# Designing an antibody Fv against SpoVG

Our target is the putative septation protein SpoVG, with this sequence: MEITKIEIRPMQNEGNLKAFCSVIFDNVFIVHSVKVIEGRNGLFVAMPSRKENNGEFRDIAHPIDNSFRLSLEEQVLHRYQEEIGHSHNGLSAHIITEDVKI

Here is our starting Fv, its heavy chain (HC) and light chain (LC) each numbered sequentially: VH: QVQLVQSGAEVKKPGASVKVSCKASGYTFTDFYIHWVRQAPGQRLEWMGWIDAEDGQTKYSQKFQGRVTITRDTSASTAYMELSSLRSEDTAVYYCAGSLSYEGPHATFAYWGQGTLVTVSS VL: DIQMTQSPSTLSASVGDRVTITCRASQSIIYRLAWYQQKPGKAPKLLIYDAIRLDSGVPSRFSGSGSGTEFTLTISSLQPDDFATYYCQQAEDSPYTFGQGTKVEIK

Predicted starting complex, target first:
Amino acid sequence: MEITKIEIRPMQNEGNLKAFCSVIFDNVFIVHSVKVIEGRNGLFVAMPSRKENNGEFRDIAHPIDNSFRLSLEEQVLHRYQEEIGHSHNGLSAHIITEDVKI
Amino acid sequence: QVQLVQSGAEVKKPGASVKVSCKASGYTFTDFYIHWVRQAPGQRLEWMGWIDAEDGQTKYSQKFQGRVTITRDTSASTAYMELSSLRSEDTAVYYCAGSLSYEGPHATFAYWGQGTLVTVSS
Amino acid sequence: DIQMTQSPSTLSASVGDRVTITCRASQSIIYRLAWYQQKPGKAPKLLIYDAIRLDSGVPSRFSGSGSGTEFTLTISSLQPDDFATYYCQQAEDSPYTFGQGTKVEIK
């Protein structure tokens, strides 16, 4: 399985959520609402999740293999750094409509 | 710097209740999930439940269902855990533990209070 | 409930030794596994989250591995500060359960 495209939508505010991302696998499958977040250990990638009936958040799409999980994160963060290094003014962030607690 | 500071040690008799407080500082309180975890002497850590500080929603371990109540006061940046109908086996150190909703994976406890010893004895 | 089983329960080791602690879950927790260090009279301290990620400020001699049901904490060269009790904890599904602990003692 290969990541074939990453689209980055940087946030313009100073919050911990830095970007929304879309990731395309093998040119045939897309996962939306992947997030770049600044946490206590630096930038990390959060997979899309939703609040279940029991009040718990659960990822709706995620890697199951550790090496792929690290590769996905590295590639998304690399693309994020490229995007913010090439941005000359604030692109409008798309408003998330998912029922997700960040 | 995020800190969780708990109320002091308590001595209780069987059948009483105890309420332990956990004050969060160093960040916006409503971004916390606050969990309560206890540890009896020489025993493993035991999760009791959580509260979402933003909306007050709670989840309790089935073992404590009916005896534990977790609440919060957003104006005081404080969560509370009340355990009723105390028994001698409830003697333990009670910890509040937390994560910020955007910082990490589910229920991983990056922040811990100092613990509150609750002793239940006749 | 997801049962967490650690082995060994107690481990005697010398400074400089490679230490390995195993944690088994009764069902898949994918990679939602944390490791904590606890010293007497202190709150637990997070070491590893998501099975393989090192928490900030934790020495690089600590590492985690595994996925699914079987996980390992490794200390590559044991230091005096590492004599403590270690717990695994699953973060996949409530109740969020801990292993019974592994006490690492000086030989």

Every structure and outcome we discuss is a computed prediction, with no binding measurements behind it.

## Round 1

We begin with LC Ile52Ala and LC Asp55Ser. Their predicted effect on target engagement is a steep drop from the starting Fv, which remains our working design. Ile52 lies against the target's helix at Asn66, Arg69 and Leu70, while Asp55 forms a salt bridge with target Arg40 and a hydrogen bond with Asn41. The variant cannot be placed reliably, so we have no new contacts to read. Losing either anchor could be responsible.

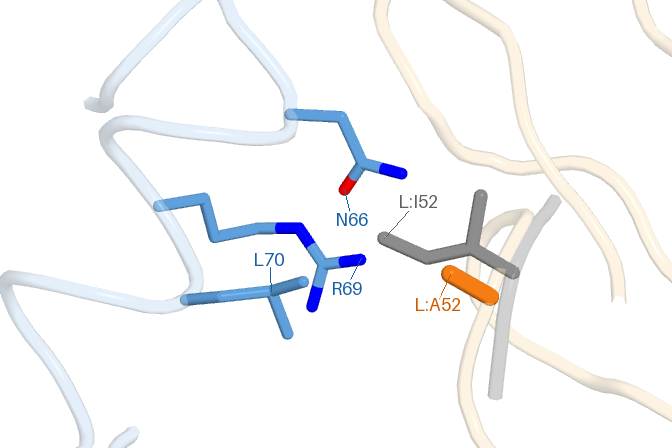
LC Ile52Ala beside target Asn66, Arg69 and Leu70, with the old side chain gray, the new one orange and the target's residues blue. The close-ups each come from a single predicted structure, whose polar contacts are dashed; the text counts only contacts that most of the models share.

## Round 2

The variant with HC Tyr102Asn and LC Tyr49Trp is predicted to bind about as well as the working design, and we pass it over. Position 102 lets go of target Asn16. Framework position 49 trades its hydrogen bond and packing with target Asn41 for packing on Phe44. The pose shifts, with contacts made and broken elsewhere, so gains may be offsetting losses.

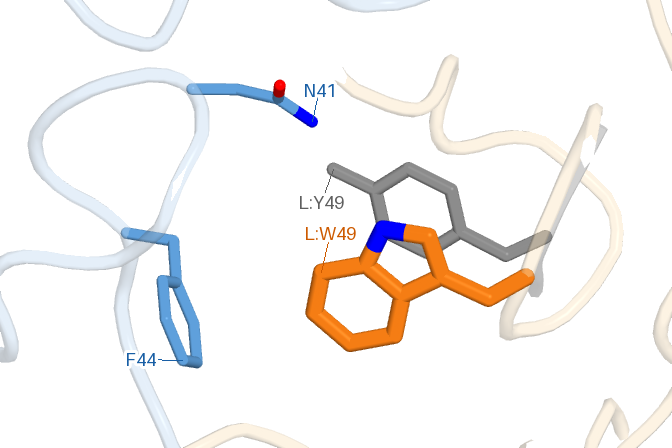
LC Tyr49Trp with target Asn41 and Phe44.

## Round 3

In silico, HC Glu103Asp and HC Gly104Ser should leave affinity about the same, and we keep neither. Glu103, in CDR-H3, rests on the target's Gly39 and Arg40 and hydrogen-bonds to the Arg40 backbone. The shorter aspartate only grazes that loop and Phe44, and position 104 has no lasting contact either way. Apparently the glutamate's reach is dispensable here.

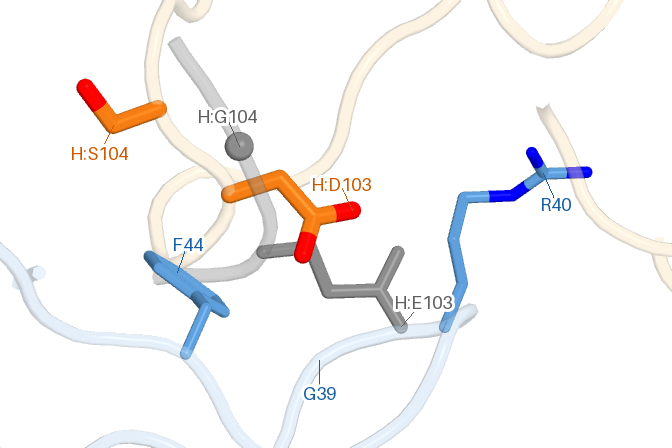
HC Glu103Asp and Gly104Ser near target Gly39, Arg40 and Phe44.

## Round 4

Next come HC Phe32Glu and HC Gln57Ser. Predicted engagement is comparable, so the working design stands. Position 32 makes no lasting target contact with either residue, and serine at 57 drops the glutamine's hydrogen bond to target Lys51. The pose shifts, and HC Tyr111 loses its hydrogen bond to target Arg40, as does LC Ile30 its contact with Ile64. These links seem to matter little here.

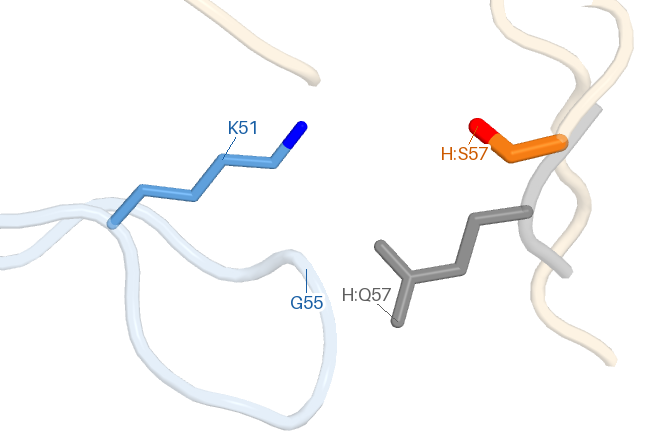
HC Gln57Ser with target Lys51 and Gly55.

## Round 5

The HC Lys59Tyr variant is predicted to bind more avidly, and it becomes our working design. In CDR-H2, the lysine only brushes target Asn54 and Glu56, whereas tyrosine packs against Asn54. A flat, rigid ring plausibly suits this loop better than a flexible charged chain. Nearby, LC Tyr96 gains packing on target Glu56, while LC Ser94 loses its hydrogen bond to it.

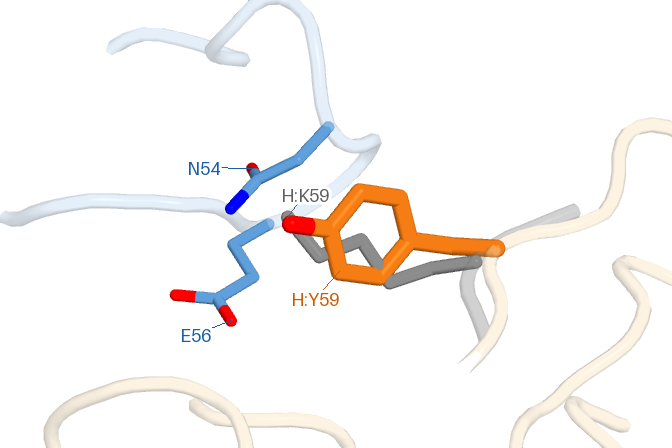
HC Lys59Tyr with target Asn54 and Glu56.

## Round 6

In silico, HC Tyr102Phe with LC Ile30Phe should raise affinity, and we carry both forward. Position 102 sheds its hydroxyl and still lies against target Asn16. In CDR-L1, Ile30 at this point reaches only target His62, while phenylalanine covers Ile64 too. That broader hydrophobic contact is an appealing explanation, although the pair doesn't let us assign credit.

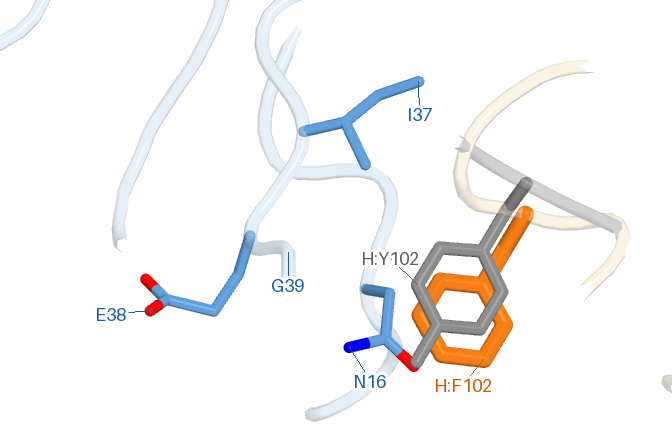
HC Tyr102Phe near target Asn16, Ile37, Glu38 and Gly39.

## Round 7

Now take HC Trp50Gln and HC Pro105Ile. Predicted engagement falls, and we discard them. Trp50 packs along the target strand at Gly55 and Glu56 and hydrogen-bonds to Glu56; glutamine hardly reaches it. Glycine leaves the backbone exposed, which suits a broad ring. Isoleucine also loses the proline's contact with target Phe57. A new salt bridge from HC Asp52 to target Lys51 apparently cannot compensate.

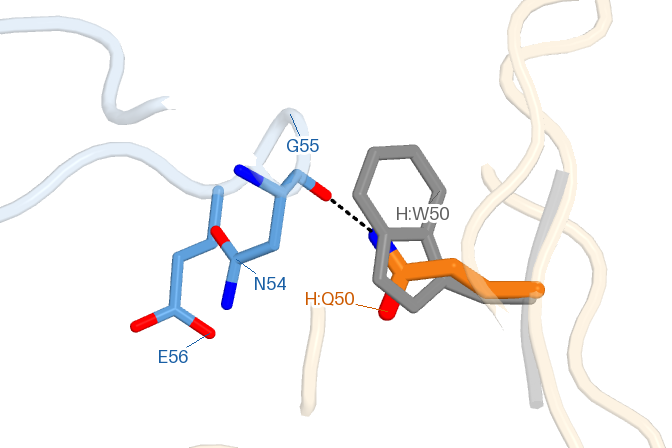
HC Trp50Gln with target Asn54, Gly55 and Glu56.

## Round 8

The variant with LC Tyr31Trp and LC Glu92Arg is predicted to bind less avidly, so we move on without it. Tryptophan keeps the tyrosine's contacts with target His62 and Arg69 and adds Pro63, though LC Ile52 slips off Asn66. Glu92, in CDR-L3, has a salt bridge and a backbone hydrogen bond to target Arg58. Arginine loses both and puts positive against positive, which makes it the likelier cause.

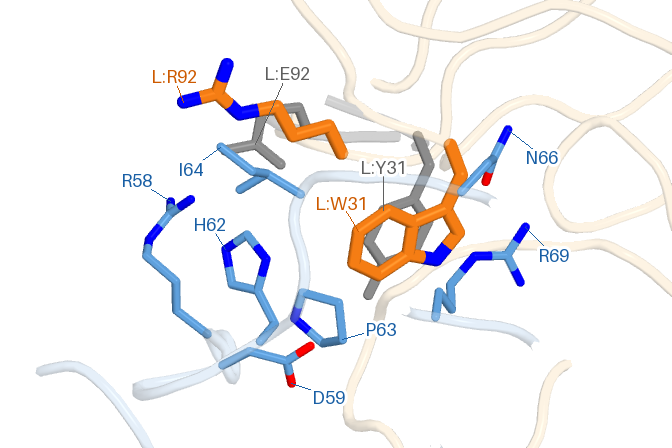
LC Tyr31Trp and Glu92Arg among target Arg58, Asp59, His62, Pro63, Ile64, Asn66 and Arg69.

## Round 9

In silico, LC Arg53Asp and LC Asp55Gln should lower affinity sharply, and neither stays. The first looks sensible: Arg53 pairs with target Glu73 but sits near positive Arg69, and aspartate pairs with Arg69 instead. Neutral Gln55, however, gives up the salt bridge to target Arg40 and scarcely meets Asn41. The HC also loses contacts with target Asn16 and Arg40. Both steep drops so far involve Asp55, suggesting that its charge matters, though it never changes alone.

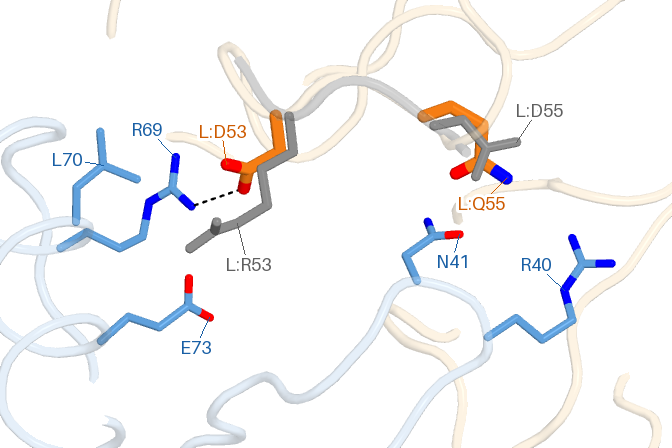
LC Arg53Asp and Asp55Gln with target Arg40, Asn41, Arg69, Leu70 and Glu73.

## Round 10

Here we have HC Phe102Tyr and LC Ser56Ala. Predicted engagement is much the same, and the working design is unchanged. Tyrosine keeps target Asn16 and adds Ile37. Position 56 hydrogen-bonds to target Asn41 through its own backbone, so alanine serves as well. Since restoring Tyr102 has no apparent cost, LC Phe30 looks the likelier contributor in round 6.

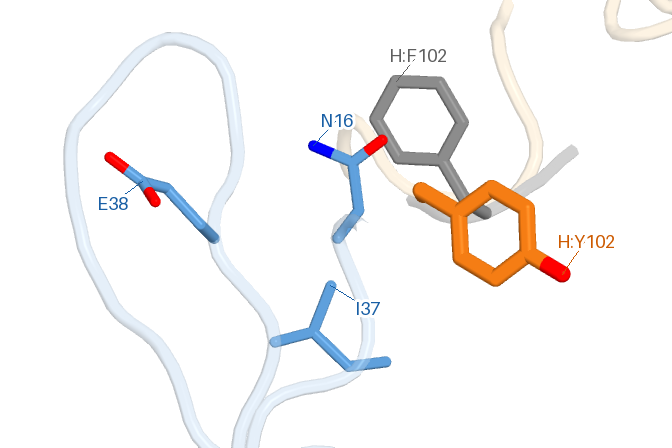
HC Phe102Tyr near target Asn16, Ile37 and Glu38.

## Round 11

The HC Pro105Leu variant is expected to bind less avidly, so we retain proline. Leucine packs on target Phe44 rather than Phe57, and HC Glu103 loses its hold on target Gly39 and the Arg40 backbone. New polar contacts form around target Lys51, Asn53 and Gly55, seemingly to little benefit. Proline restricts the backbone and may hold CDR-H3 in a useful shape, which would also fit round 7.

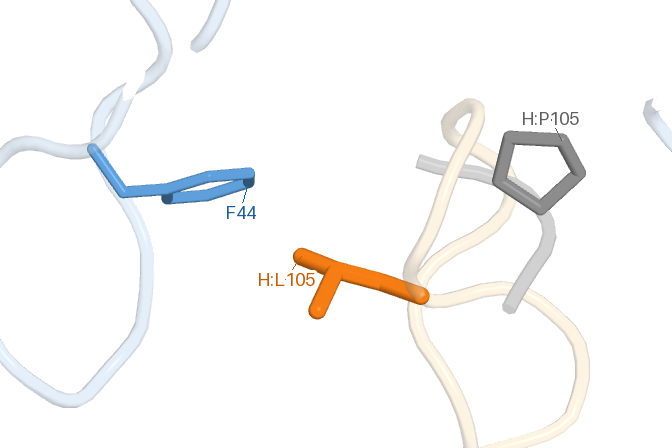
HC Pro105Leu with target Phe44, the old binder laid onto the new pose.

## Round 12

In silico, LC Phe30Leu and LC Tyr49Asp should lower affinity, and we drop the pair. Leucine only skims target His62, where phenylalanine covers His62 and Ile64. Aspartate loses the tyrosine's packing and hydrogen bond with target Asn41. Either missing ring could explain the result, despite added packing from HC Tyr59 and LC Ser56.

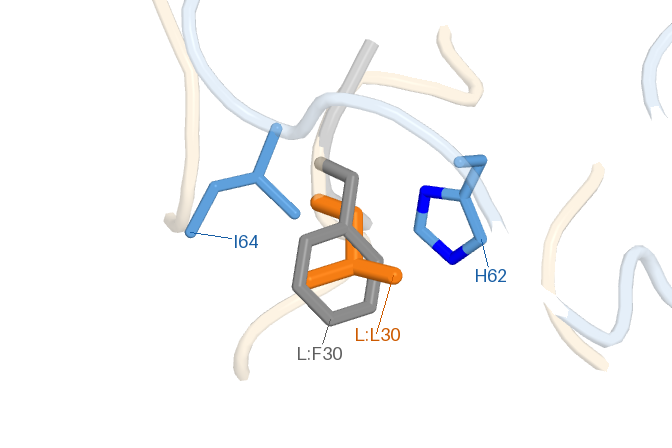
LC Phe30Leu with target His62 and Ile64.

## Round 13

We turn to HC Asp52Asn and HC His106Trp. Predicted engagement improves, and both join the working design. Position 52 has no lasting target contact before or after. His106 has none either, but tryptophan extends from CDR-H3 onto target Glu56 and Phe57. Its large ring plausibly buries more of this strand, although removing the charge at 52 could also contribute.

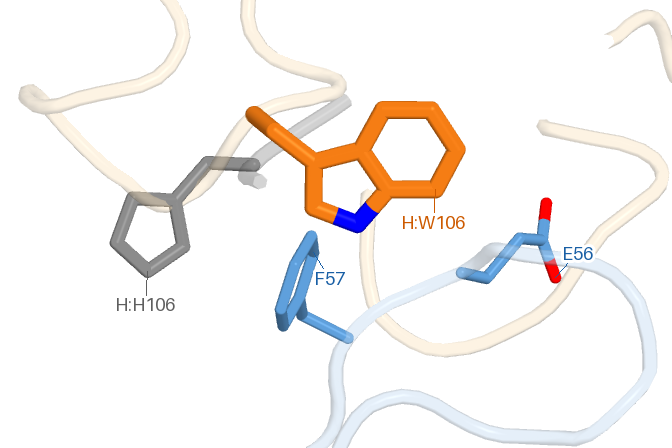
HC His106Trp with target Glu56 and Phe57.

## Round 14

The variant with LC Tyr49Thr and LC Asp50Gln is predicted to bind less avidly, and we set it aside. Threonine loses the tyrosine's contacts with target Asn41, although LC Ser56 gains packing there. Gln50 preserves the backbone hydrogen bond to target Arg69 but removes a negative charge near it. Either change may hurt. Still, tryptophan is the only tolerated replacement we have seen at 49, hinting that a large ring helps.

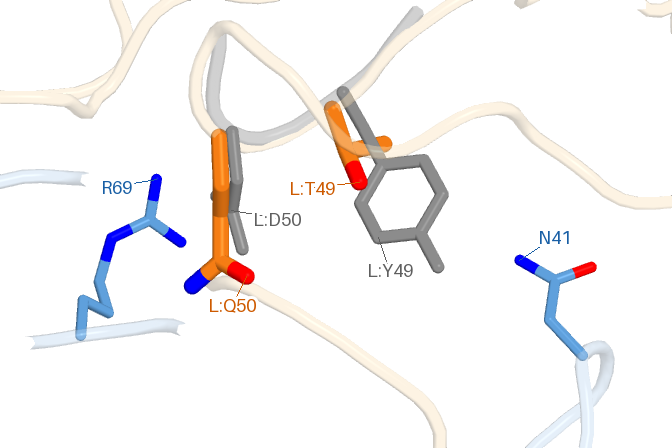
LC Asp50Gln and Tyr49Thr with target Asn41 and Arg69.

## Round 15

In silico, LC Tyr96Met should lower affinity, so tyrosine stays. From CDR-L3, it both packs against target Glu56 and hydrogen-bonds to it. Methionine has no hydroxyl to offer the carboxylate and makes only glancing contact. This change comes alone, so the tyrosine matters, probably through its ring and hydroxyl together.

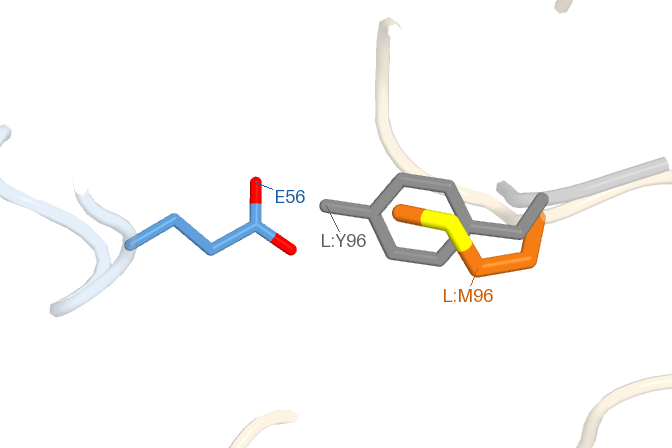
LC Tyr96Met with target Glu56.

## Round 16

Now consider HC Gly104Ala. Predicted engagement is comparable, and we keep glycine. Both residues make only marginal contact with target Phe44. Together with the serine in round 3, this suggests that the position accepts small side chains without gaining from them.

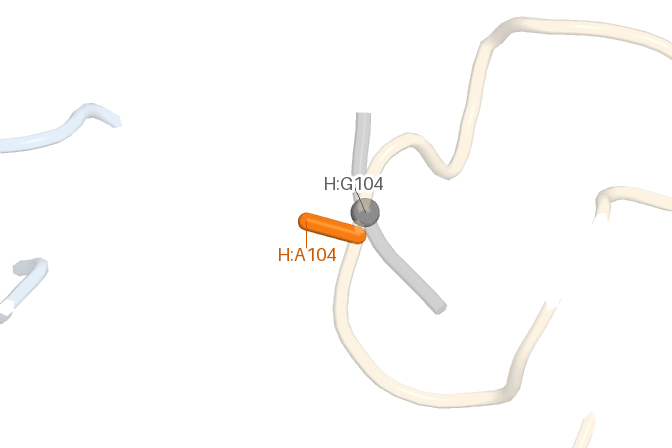
HC Gly104Ala, with no target residue close enough to be drawn.

## Round 17

The variant with HC Tyr33Ala and LC Phe30Val is expected to bind less avidly, and we take neither change. Alanine removes the tyrosine's faint contact with target Gly55 and Phe57. Valine keeps target Ile64 but loses His62. Small gains appear elsewhere, while LC Ser94 loses a hydrogen bond to target Glu56. As in round 12, less coverage from position 30 may contribute, though a second change again clouds the reading.

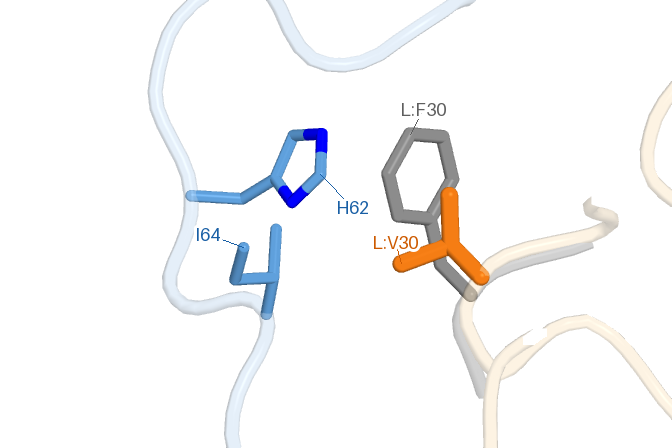
LC Phe30Val with target His62 and Ile64.

## The resulting design

Our best design is the one from round 13, carrying HC Asp52Asn, Lys59Tyr, Tyr102Phe and His106Trp, and LC Ile30Phe. It is predicted to bind far better than the starting Fv, with a confidently modelled interface.

Here is its sequence: VH: QVQLVQSGAEVKKPGASVKVSCKASGYTFTDFYIHWVRQAPGQRLEWMGWINAEDGQTYYSQKFQGRVTITRDTSASTAYMELSSLRSEDTAVYYCAGSLSFEGPWATFAYWGQGTLVTVSS VL: DIQMTQSPSTLSASVGDRVTITCRASQSIFYRLAWYQQKPGKAPKLLIYDAIRLDSGVPSRFSGSGSGTEFTLTISSLQPDDFATYYCQQAEDSPYTFGQGTKVEIK

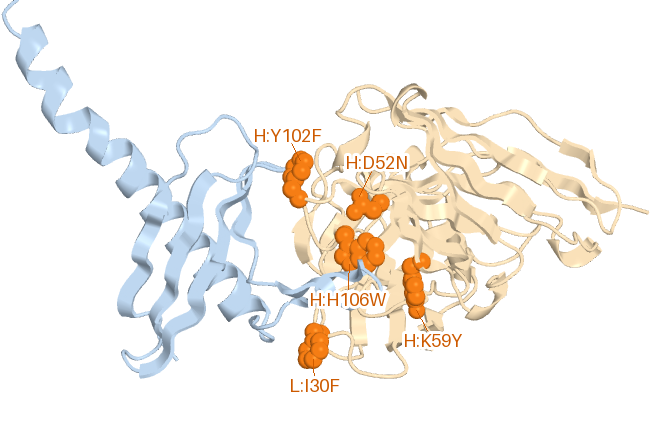
The whole final complex, with the target pale blue, the binder pale orange and side chains that differ from the start as orange spheres.

## What this target wants

The predictions favor aromatic side chains along the target's Asn54 to Phe57 stretch: HC Trp50, Tyr59 and Trp106, and LC Tyr96. Single changes support Tyr59 and Tyr96 directly, along with HC Pro105. Paired changes suggest keeping large rings at LC 30, over target His62 and Ile64, and at LC 49, beside Asn41.

They also favor acids facing the target's arginines, LC Asp55 at Arg40 and LC Glu92 at Arg58, and a hydrophobic residue such as LC Ile52 against the helix, though this evidence too comes from pairs. HC 32, 57 and 102 to 104, and LC 56, look more forgiving.

So, going by the predictions, avoid shrinking the interface rings, replacing Pro105, neutralizing LC Asp55 or placing a positive charge beside target Arg58.